Interviewer: The target is a putative bacterial pterin-4-alpha-carbinolamine dehydratase: MHQRLNSTEIDQGLKQLHNWTLDAHNASIHNEWEFDSFKSAMRFFLKIGELAEKLDHHPELLSNFRHIKIRLMTHDAYGLTCKDFELAIEIDQLIKQEFSAHLS

The starting design is a 73-residue minibinder: EEEEEELEEELEEEDDYHLRRRVNYEEMRRLVEALADFFSENEGEFDEVIIELFYLSDGSRDNILEVRVRRKQ

Structure prediction before any mutation:
């Protein structure tokens, strides 16, 4: 499932997500969060690593203290695929279920 | 374990620290856990703690872990 999504498919995928931003070239989506502690931010970082292994799809992940940024893209498709949105949905669920009390 | 201790020693001794390393999932997990433990106890001593994970496009499951740390002056 490595076909690049068209604009309509991307728009529909974004409607299922919370606070994800599409880049200017429709090639990636990203989101960011501020955590209440470094420990909770790193716990989130590690949980994202777990999800990436489970789904066999790996994000670009940046941490600066309590701030976490995630960018999703499928490199060999040169853009977004269903795998990116599958991972984004799981990340939103992870935040809602396990980390909502730890966001600033 | 021995690698994690060397990381902690370097972080204690240097004003600036930079690591860029190809890692698999287990290596990434261990290093990030060690960093989390260290900085949770030392958070106020640093101006910058950046941890990045980049995807490699070479068909492997490995990533690049990059760590940049700057101690407060």

Where do they meet?

Designer: The binder's second strand pairs with the target's backbone from Leu61 to Phe65. Its second helix lies against a target helix bearing Phe38, Met42, Phe45 and Leu46. All structures and binding effects here are computed, not measured. Each mutant is compared with the baseline, the best design so far.

Interviewer: I'm tempted to drop serine 40 to alanine with phenylalanine 46 to valine. Would I miss a better binder?

Designer: No, predicted binding declines. The binder's helical Ser40 grazes the target's Phe38, and its loop residue Phe46 grazes the target's Phe65. Neither replacement keeps a steady contact, so these light touches may matter.

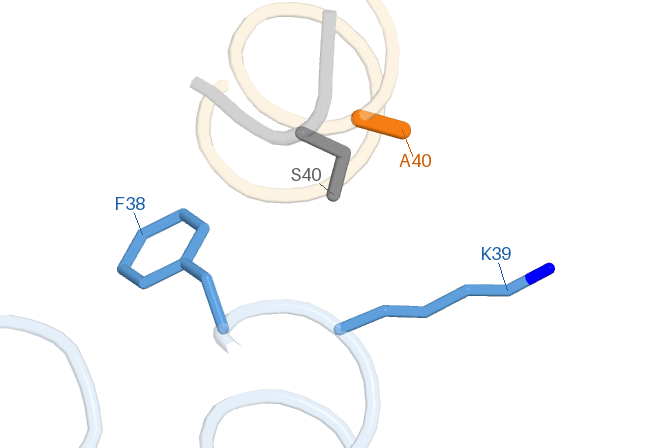
Serine 40 to alanine near Phe38 and Lys39, with the old side chain gray, the new one orange and target residues blue. Throughout, dashed lines are the polar contacts of just the one model drawn; some don't hold up in repeat predictions, and the text doesn't count them.

Interviewer: Briefly, how do leucine 35 to methionine and alanine 36 to tryptophan affect binding?

Designer: They erode it, in the prediction. On the binder's helix, Met35 skims the target's Phe38 as leucine does. Trp36 reaches beyond the target's Met42 to Lys39 and Leu46, but may be too bulky there.

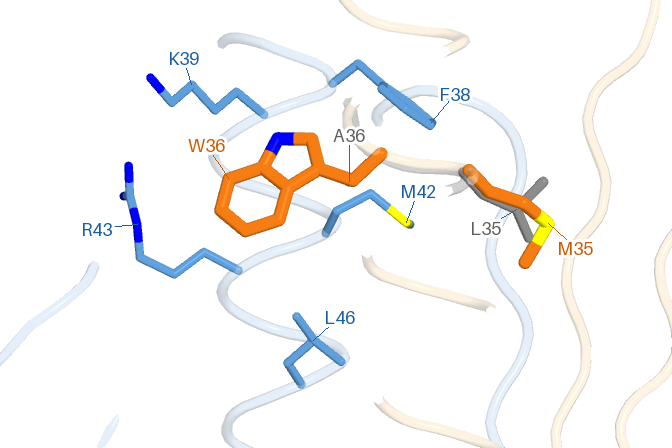
Alanine 36 to tryptophan and leucine 35 to methionine, with the target's Phe38, Lys39, Met42 and Leu46.

Interviewer: Do alanine 36 to serine and glutamate 41 to isoleucine make the association less stable?

Designer: No, it is predicted to be more stable, and this becomes the baseline. Ser36 stays small and still rests on the target's Met42, while helix position 41 has no steady contact either way. The contacts don't explain the gain.

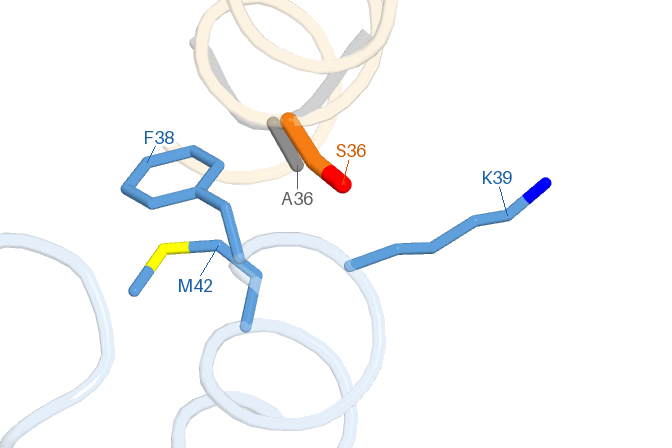
Alanine 36 to serine, with the target's Phe38, Lys39 and Met42.

Interviewer: Characterise the effect of aspartate 47 to glutamate with valine 49 to isoleucine.

Designer: Neutral: modelled binding is about the same, so the baseline stays. Both strand changes are conservative. Glu47 still brushes the target's Phe65, and Ile49 keeps valine's packing against Phe38 and Phe65 and its backbone hydrogen bond.

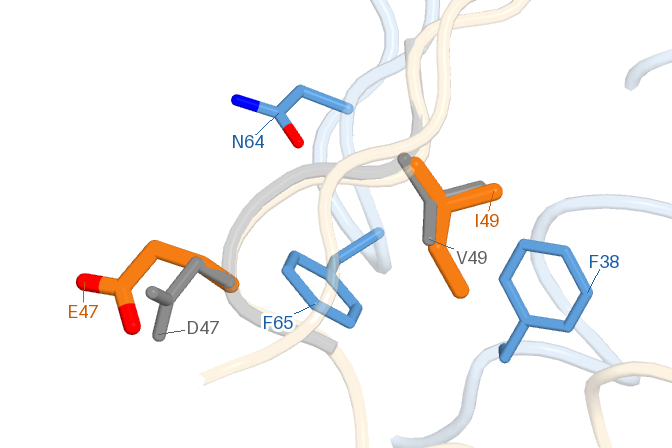
Valine 49 to isoleucine and aspartate 47 to glutamate, with the target's Phe38, Asn64 and Phe65.

Interviewer: Would skipping leucine 53 to methionine with asparagine 63 to glutamine cost me a better binder?

Designer: No, it should bind about the same, and the baseline stands. Met53 preserves the contact with the target's Phe45 and the backbone bond to Leu61, adding packing there. Gln63, on the binder's third strand, leans more fully on the target's His58, without evident benefit.

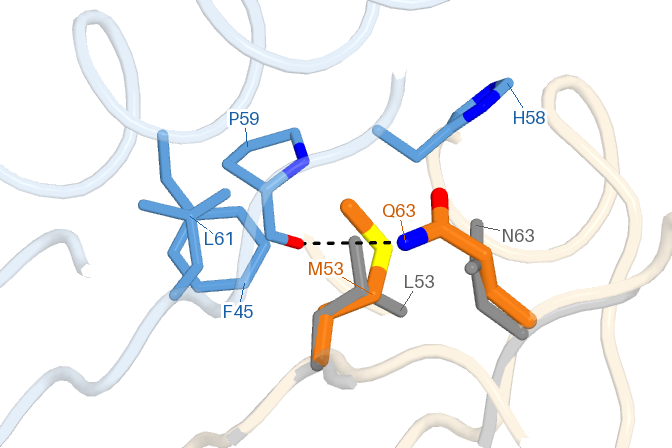
Leucine 53 to methionine and asparagine 63 to glutamine, with the target's Phe45, His58 and Leu61.

Interviewer: What do valine 32 to leucine and leucine 53 to valine do to binding?

Designer: They erode predicted binding severely. Helical Leu32 keeps the target's Phe45 and Leu46 but loses Met42. Val53 retains leucine's contacts, yet the binder's Met28 comes off Phe45. Shifting bulk from strand to helix may spoil the fit around that ring.

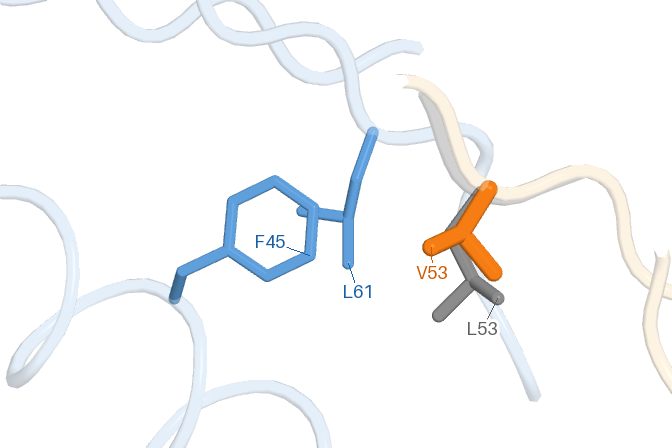
Leucine 53 to valine, with the target's Phe45 and Leu61.

Interviewer: Do tyrosine 25 to histidine and leucine 53 to isoleucine destabilise the complex?

Designer: Yes, the modelled association is less stable. Tyr25, on the binder's helix, covers the target's Gly49, Glu50 and Glu53; the smaller histidine misses Glu50. Ile53 keeps leucine's contacts, but the binder's Met28 again leaves the target's Phe45.

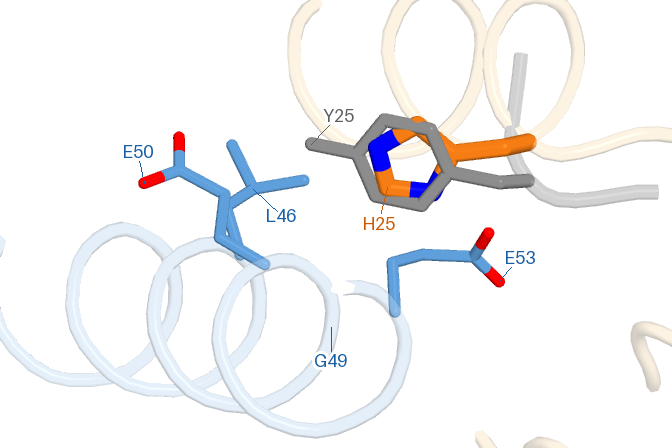
Tyrosine 25 to histidine, with the target's Gly49, Glu50 and Glu53.

Interviewer: How would you characterise phenylalanine 39 to tyrosine, glutamate 52 to glutamine and leucine 53 to methionine?

Designer: Unfavourable: computed binding suffers, though the contacts don't show why. Helical Tyr39 still meets the target's Phe38, Gln52 still meets Leu62, and Met53 adds packing on Leu61. Methionine is tolerated in the earlier pair, so suspicion falls on the other changes.

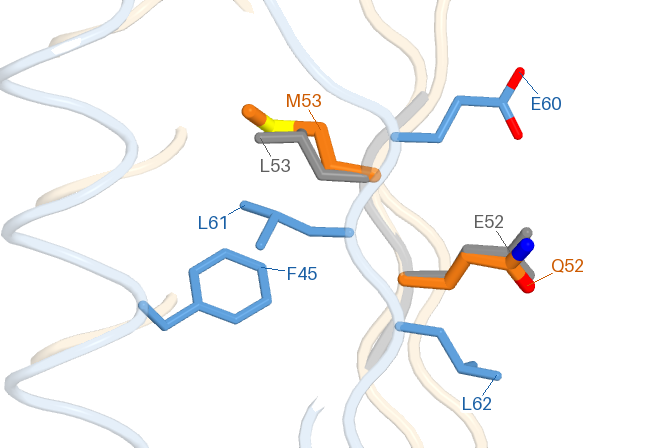
Leucine 53 to methionine and glutamate 52 to glutamine, with the target's Phe45, Glu60, Leu61 and Leu62.

Interviewer: Suppose I drop tyrosine 25 to methionine with serine 40 to tryptophan. Am I missing a better binder?

Designer: No, predicted binding falls sharply. Met25 keeps tyrosine's partners, but Trp40 loses serine's faint contact with the target's Lys39. The binder's Glu43 also gives up packing against the target's Phe65 and a salt bridge to Arg66. Tryptophan may be disturbing that nearby loop.

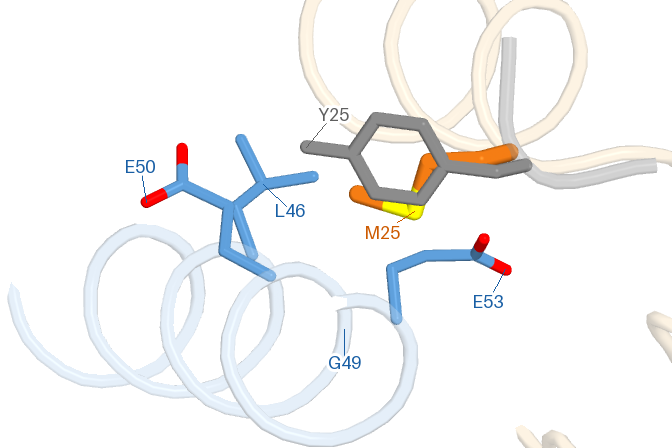
Tyrosine 25 to methionine, with the target's Gly49, Glu50 and Glu53.

Interviewer: How do glutamate 43 to phenylalanine and phenylalanine 46 to histidine affect binding?

Designer: They weaken it greatly in the model. Neither new loop residue holds the target steadily, and phenylalanine cannot pair with the target's Arg66 as glutamate does. The binder shifts, pulling its Val49 away from the target's Phe38 and Phe65, backbone bond included.

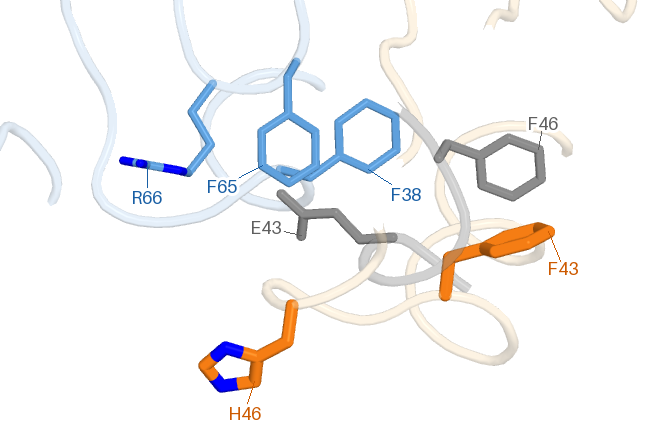
Glutamate 43 to phenylalanine and phenylalanine 46 to histidine, with the target's Phe38, Phe65 and Arg66.

Interviewer: Is the association less stable with isoleucine 50 to valine and isoleucine 51 to valine?

Designer: Yes, by prediction. Val50 still touches the target's Asn64. Val51 keeps Phe45 and the backbone bond to Ser63 but no longer reaches Met42, so the shorter strand residue probably underfills this hydrophobic patch.

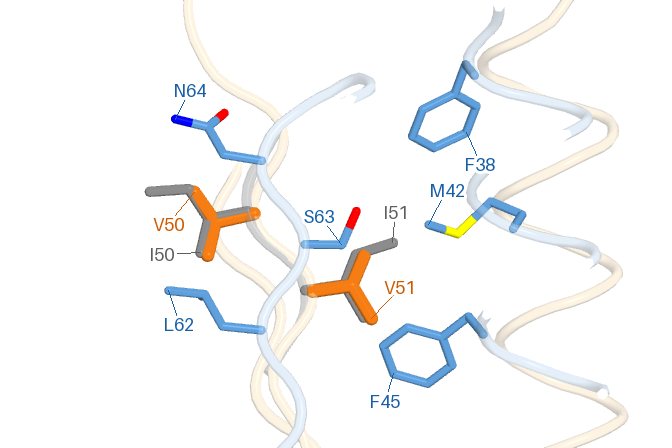
Isoleucines 50 and 51 to valine, with the target's Met42, Phe45, Ser63 and Asn64.

Interviewer: Characterise valine 32 to phenylalanine with leucine 53 to asparagine.

Designer: Strongly unfavourable for predicted binding. Phe32 loses the target's Met42, as leucine does, and polar Asn53 stays on Leu61 but leaves Phe45. The binder's Met28, Tyr25 and Glu43 also shed contacts, suggesting a widely disturbed fit.

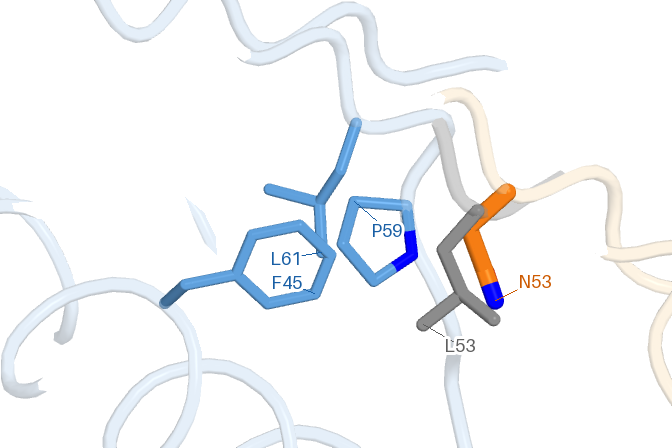
Leucine 53 to asparagine, with the target's Phe45, Pro59 and Leu61.

Interviewer: Could I leave out phenylalanine 39 to tyrosine with phenylalanine 46 to leucine and not miss a better binder?

Designer: Yes, computed binding declines. Tyr39 stays against the target's Phe38, but Leu46 loses the light touch on Phe65, and the binder's Glu43 loses its bridge to Arg66. The loop may need a large ring at 46, though Tyr39 is also a repeat suspect.

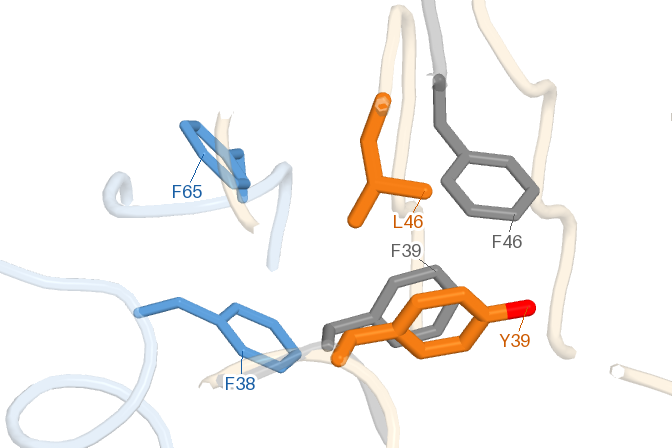
Phenylalanine 39 to tyrosine and phenylalanine 46 to leucine, with the target's Phe38 and Phe65.

Interviewer: What happens to binding with methionine 28 to glutamine, valine 49 to asparagine and arginine 61 to leucine?

Designer: It erodes steeply in the prediction, and the binder shifts. Helical Gln28 abandons the target's Phe45, and Asn49 loses packing against Phe65 while keeping its backbone bond. The new loop leucine loses arginine's slight contact with the target's Asp56. Polar amides probably suit those aromatic surfaces poorly.

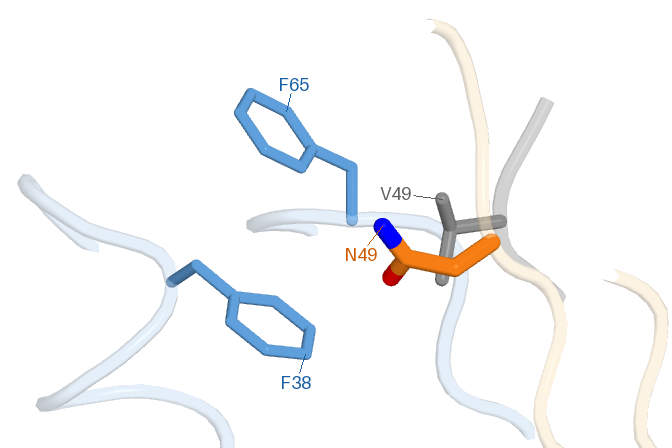
Valine 49 to asparagine, with the target's Phe38 and Phe65.

Interviewer: Do glutamate 43 to methionine and leucine 53 to aspartate loosen the association?

Designer: Yes, it is expected to be less stable. Met43 lies against the target's Phe38 and Phe65 but forfeits the Arg66 salt bridge. Asp53 keeps leucine's contacts, yet puts a charge beside the target's Phe45, which is probably costly.

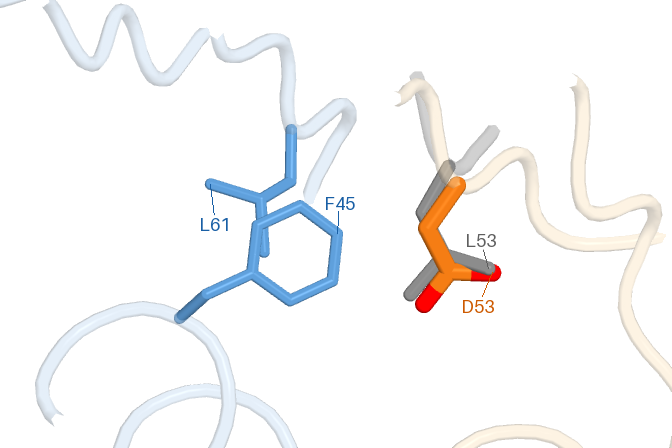
Leucine 53 to aspartate, with the target's Phe45 and Leu61.

Interviewer: Characterise glutamate 43 to lysine with tyrosine 55 to phenylalanine.

Designer: Unfavourable: modelled binding suffers. Phe55, on the strand, keeps the target's His58 and adds His75. But Lys43 loses both Phe65 and Arg66, plausibly because its positive charge repels that arginine.

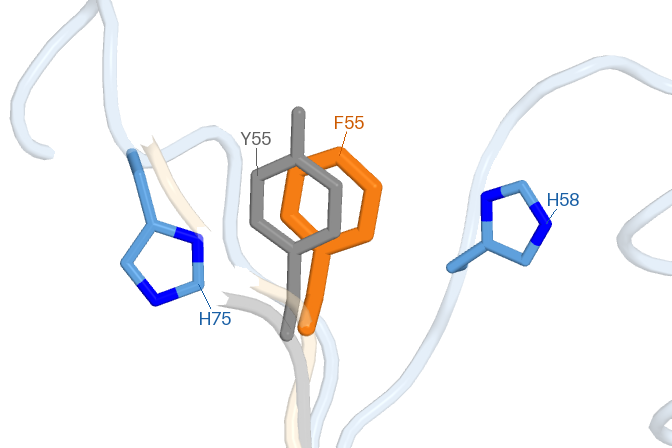
Tyrosine 55 to phenylalanine, with the target's His58 and His75.

Interviewer: I'm tempted to drop phenylalanine 39 to leucine, valine 49 to isoleucine and glutamate 52 to histidine. Would I miss a better binder?

Designer: Yes, it is predicted to bind better and becomes the baseline. Leu39 and Ile49 keep their predecessors' contacts. His52 retains the target's Leu62 and now packs against and hydrogen-bonds to Glu60. Replacing an acid near another acid may help, but no mutant isolates that change.

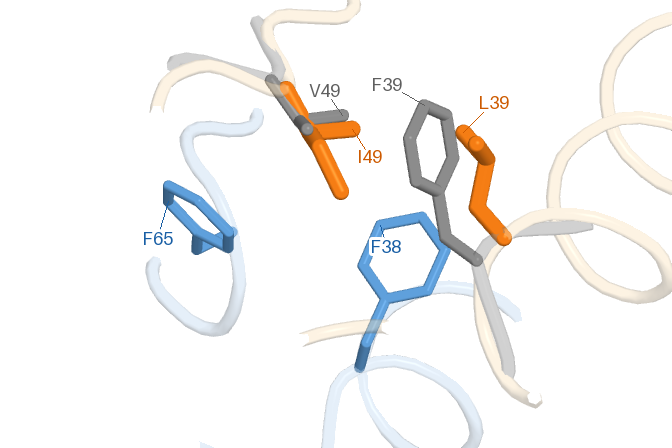
Valine 49 to isoleucine and phenylalanine 39 to leucine, with the target's Phe38 and Phe65.

Interviewer: Briefly, how do phenylalanine 46 to tyrosine and phenylalanine 54 to valine affect binding?

Designer: They boost predicted binding, and both carry forward. Tyr46 still grazes the target's Phe65, and Val54, well suited to a strand, still meets Glu60. The binder's Asp37 and Arg61 gain salt bridges to the target's Lys39 and Glu53, respectively, and its Ile51 gains a hydrogen bond to Ser63. These indirect gains may outweigh Tyr55 leaving the target's His75.

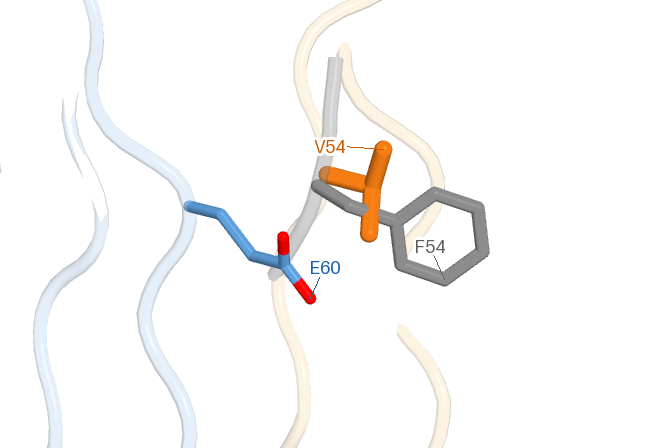
Phenylalanine 54 to valine, with the target's Glu60.

Interviewer: Which design comes out best overall?

Designer: That last mutant, predicted to bind far better than the start, with a confidently modelled interface. It carries Ser36, Leu39, Ile41, Tyr46, Ile49, His52 and Val54: EEEEEELEEELEEEDDYHLRRRVNYEEMRRLVEALSDFLSINEGEYDEIIIHLVYLSDGSRDNILEVRVRRKQ

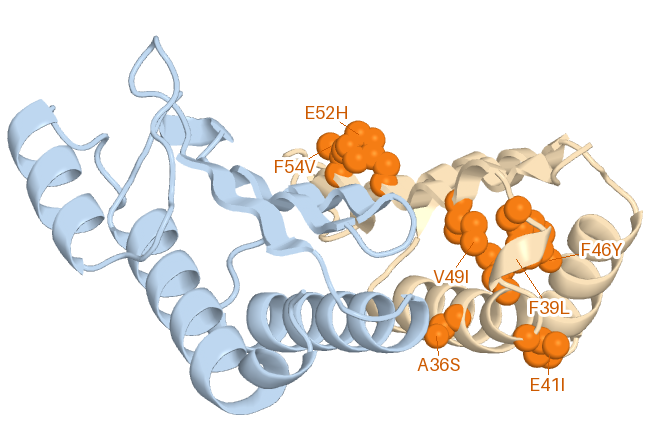
The final complex, with the target pale blue, the binder pale orange and side chains that differ from the start as orange spheres.

Interviewer: So what does this target want from a binder?

Designer: The predictions favour a strand paired with the target's Leu61, Ser63 and Phe65, with well-fitted hydrophobic side chains covering Phe38, Met42 and Phe45. On the binder, that means valine or isoleucine at 49, isoleucine at 51 and leucine or methionine at 53. The helix does best with tyrosine at 25, valine at 32, a small residue at 36 and leucine or phenylalanine at 39.

Around the edges, they favour binder Glu43 facing the target's Arg66, His52 beside its Glu60, and phenylalanine or tyrosine at binder position 46. They discourage extra bulk at binder positions 32, 36 and 40, polar residues at 28, 49 and 53, and valine or isoleucine at 53. Since every mutant combines changes, each single-position preference remains an inference.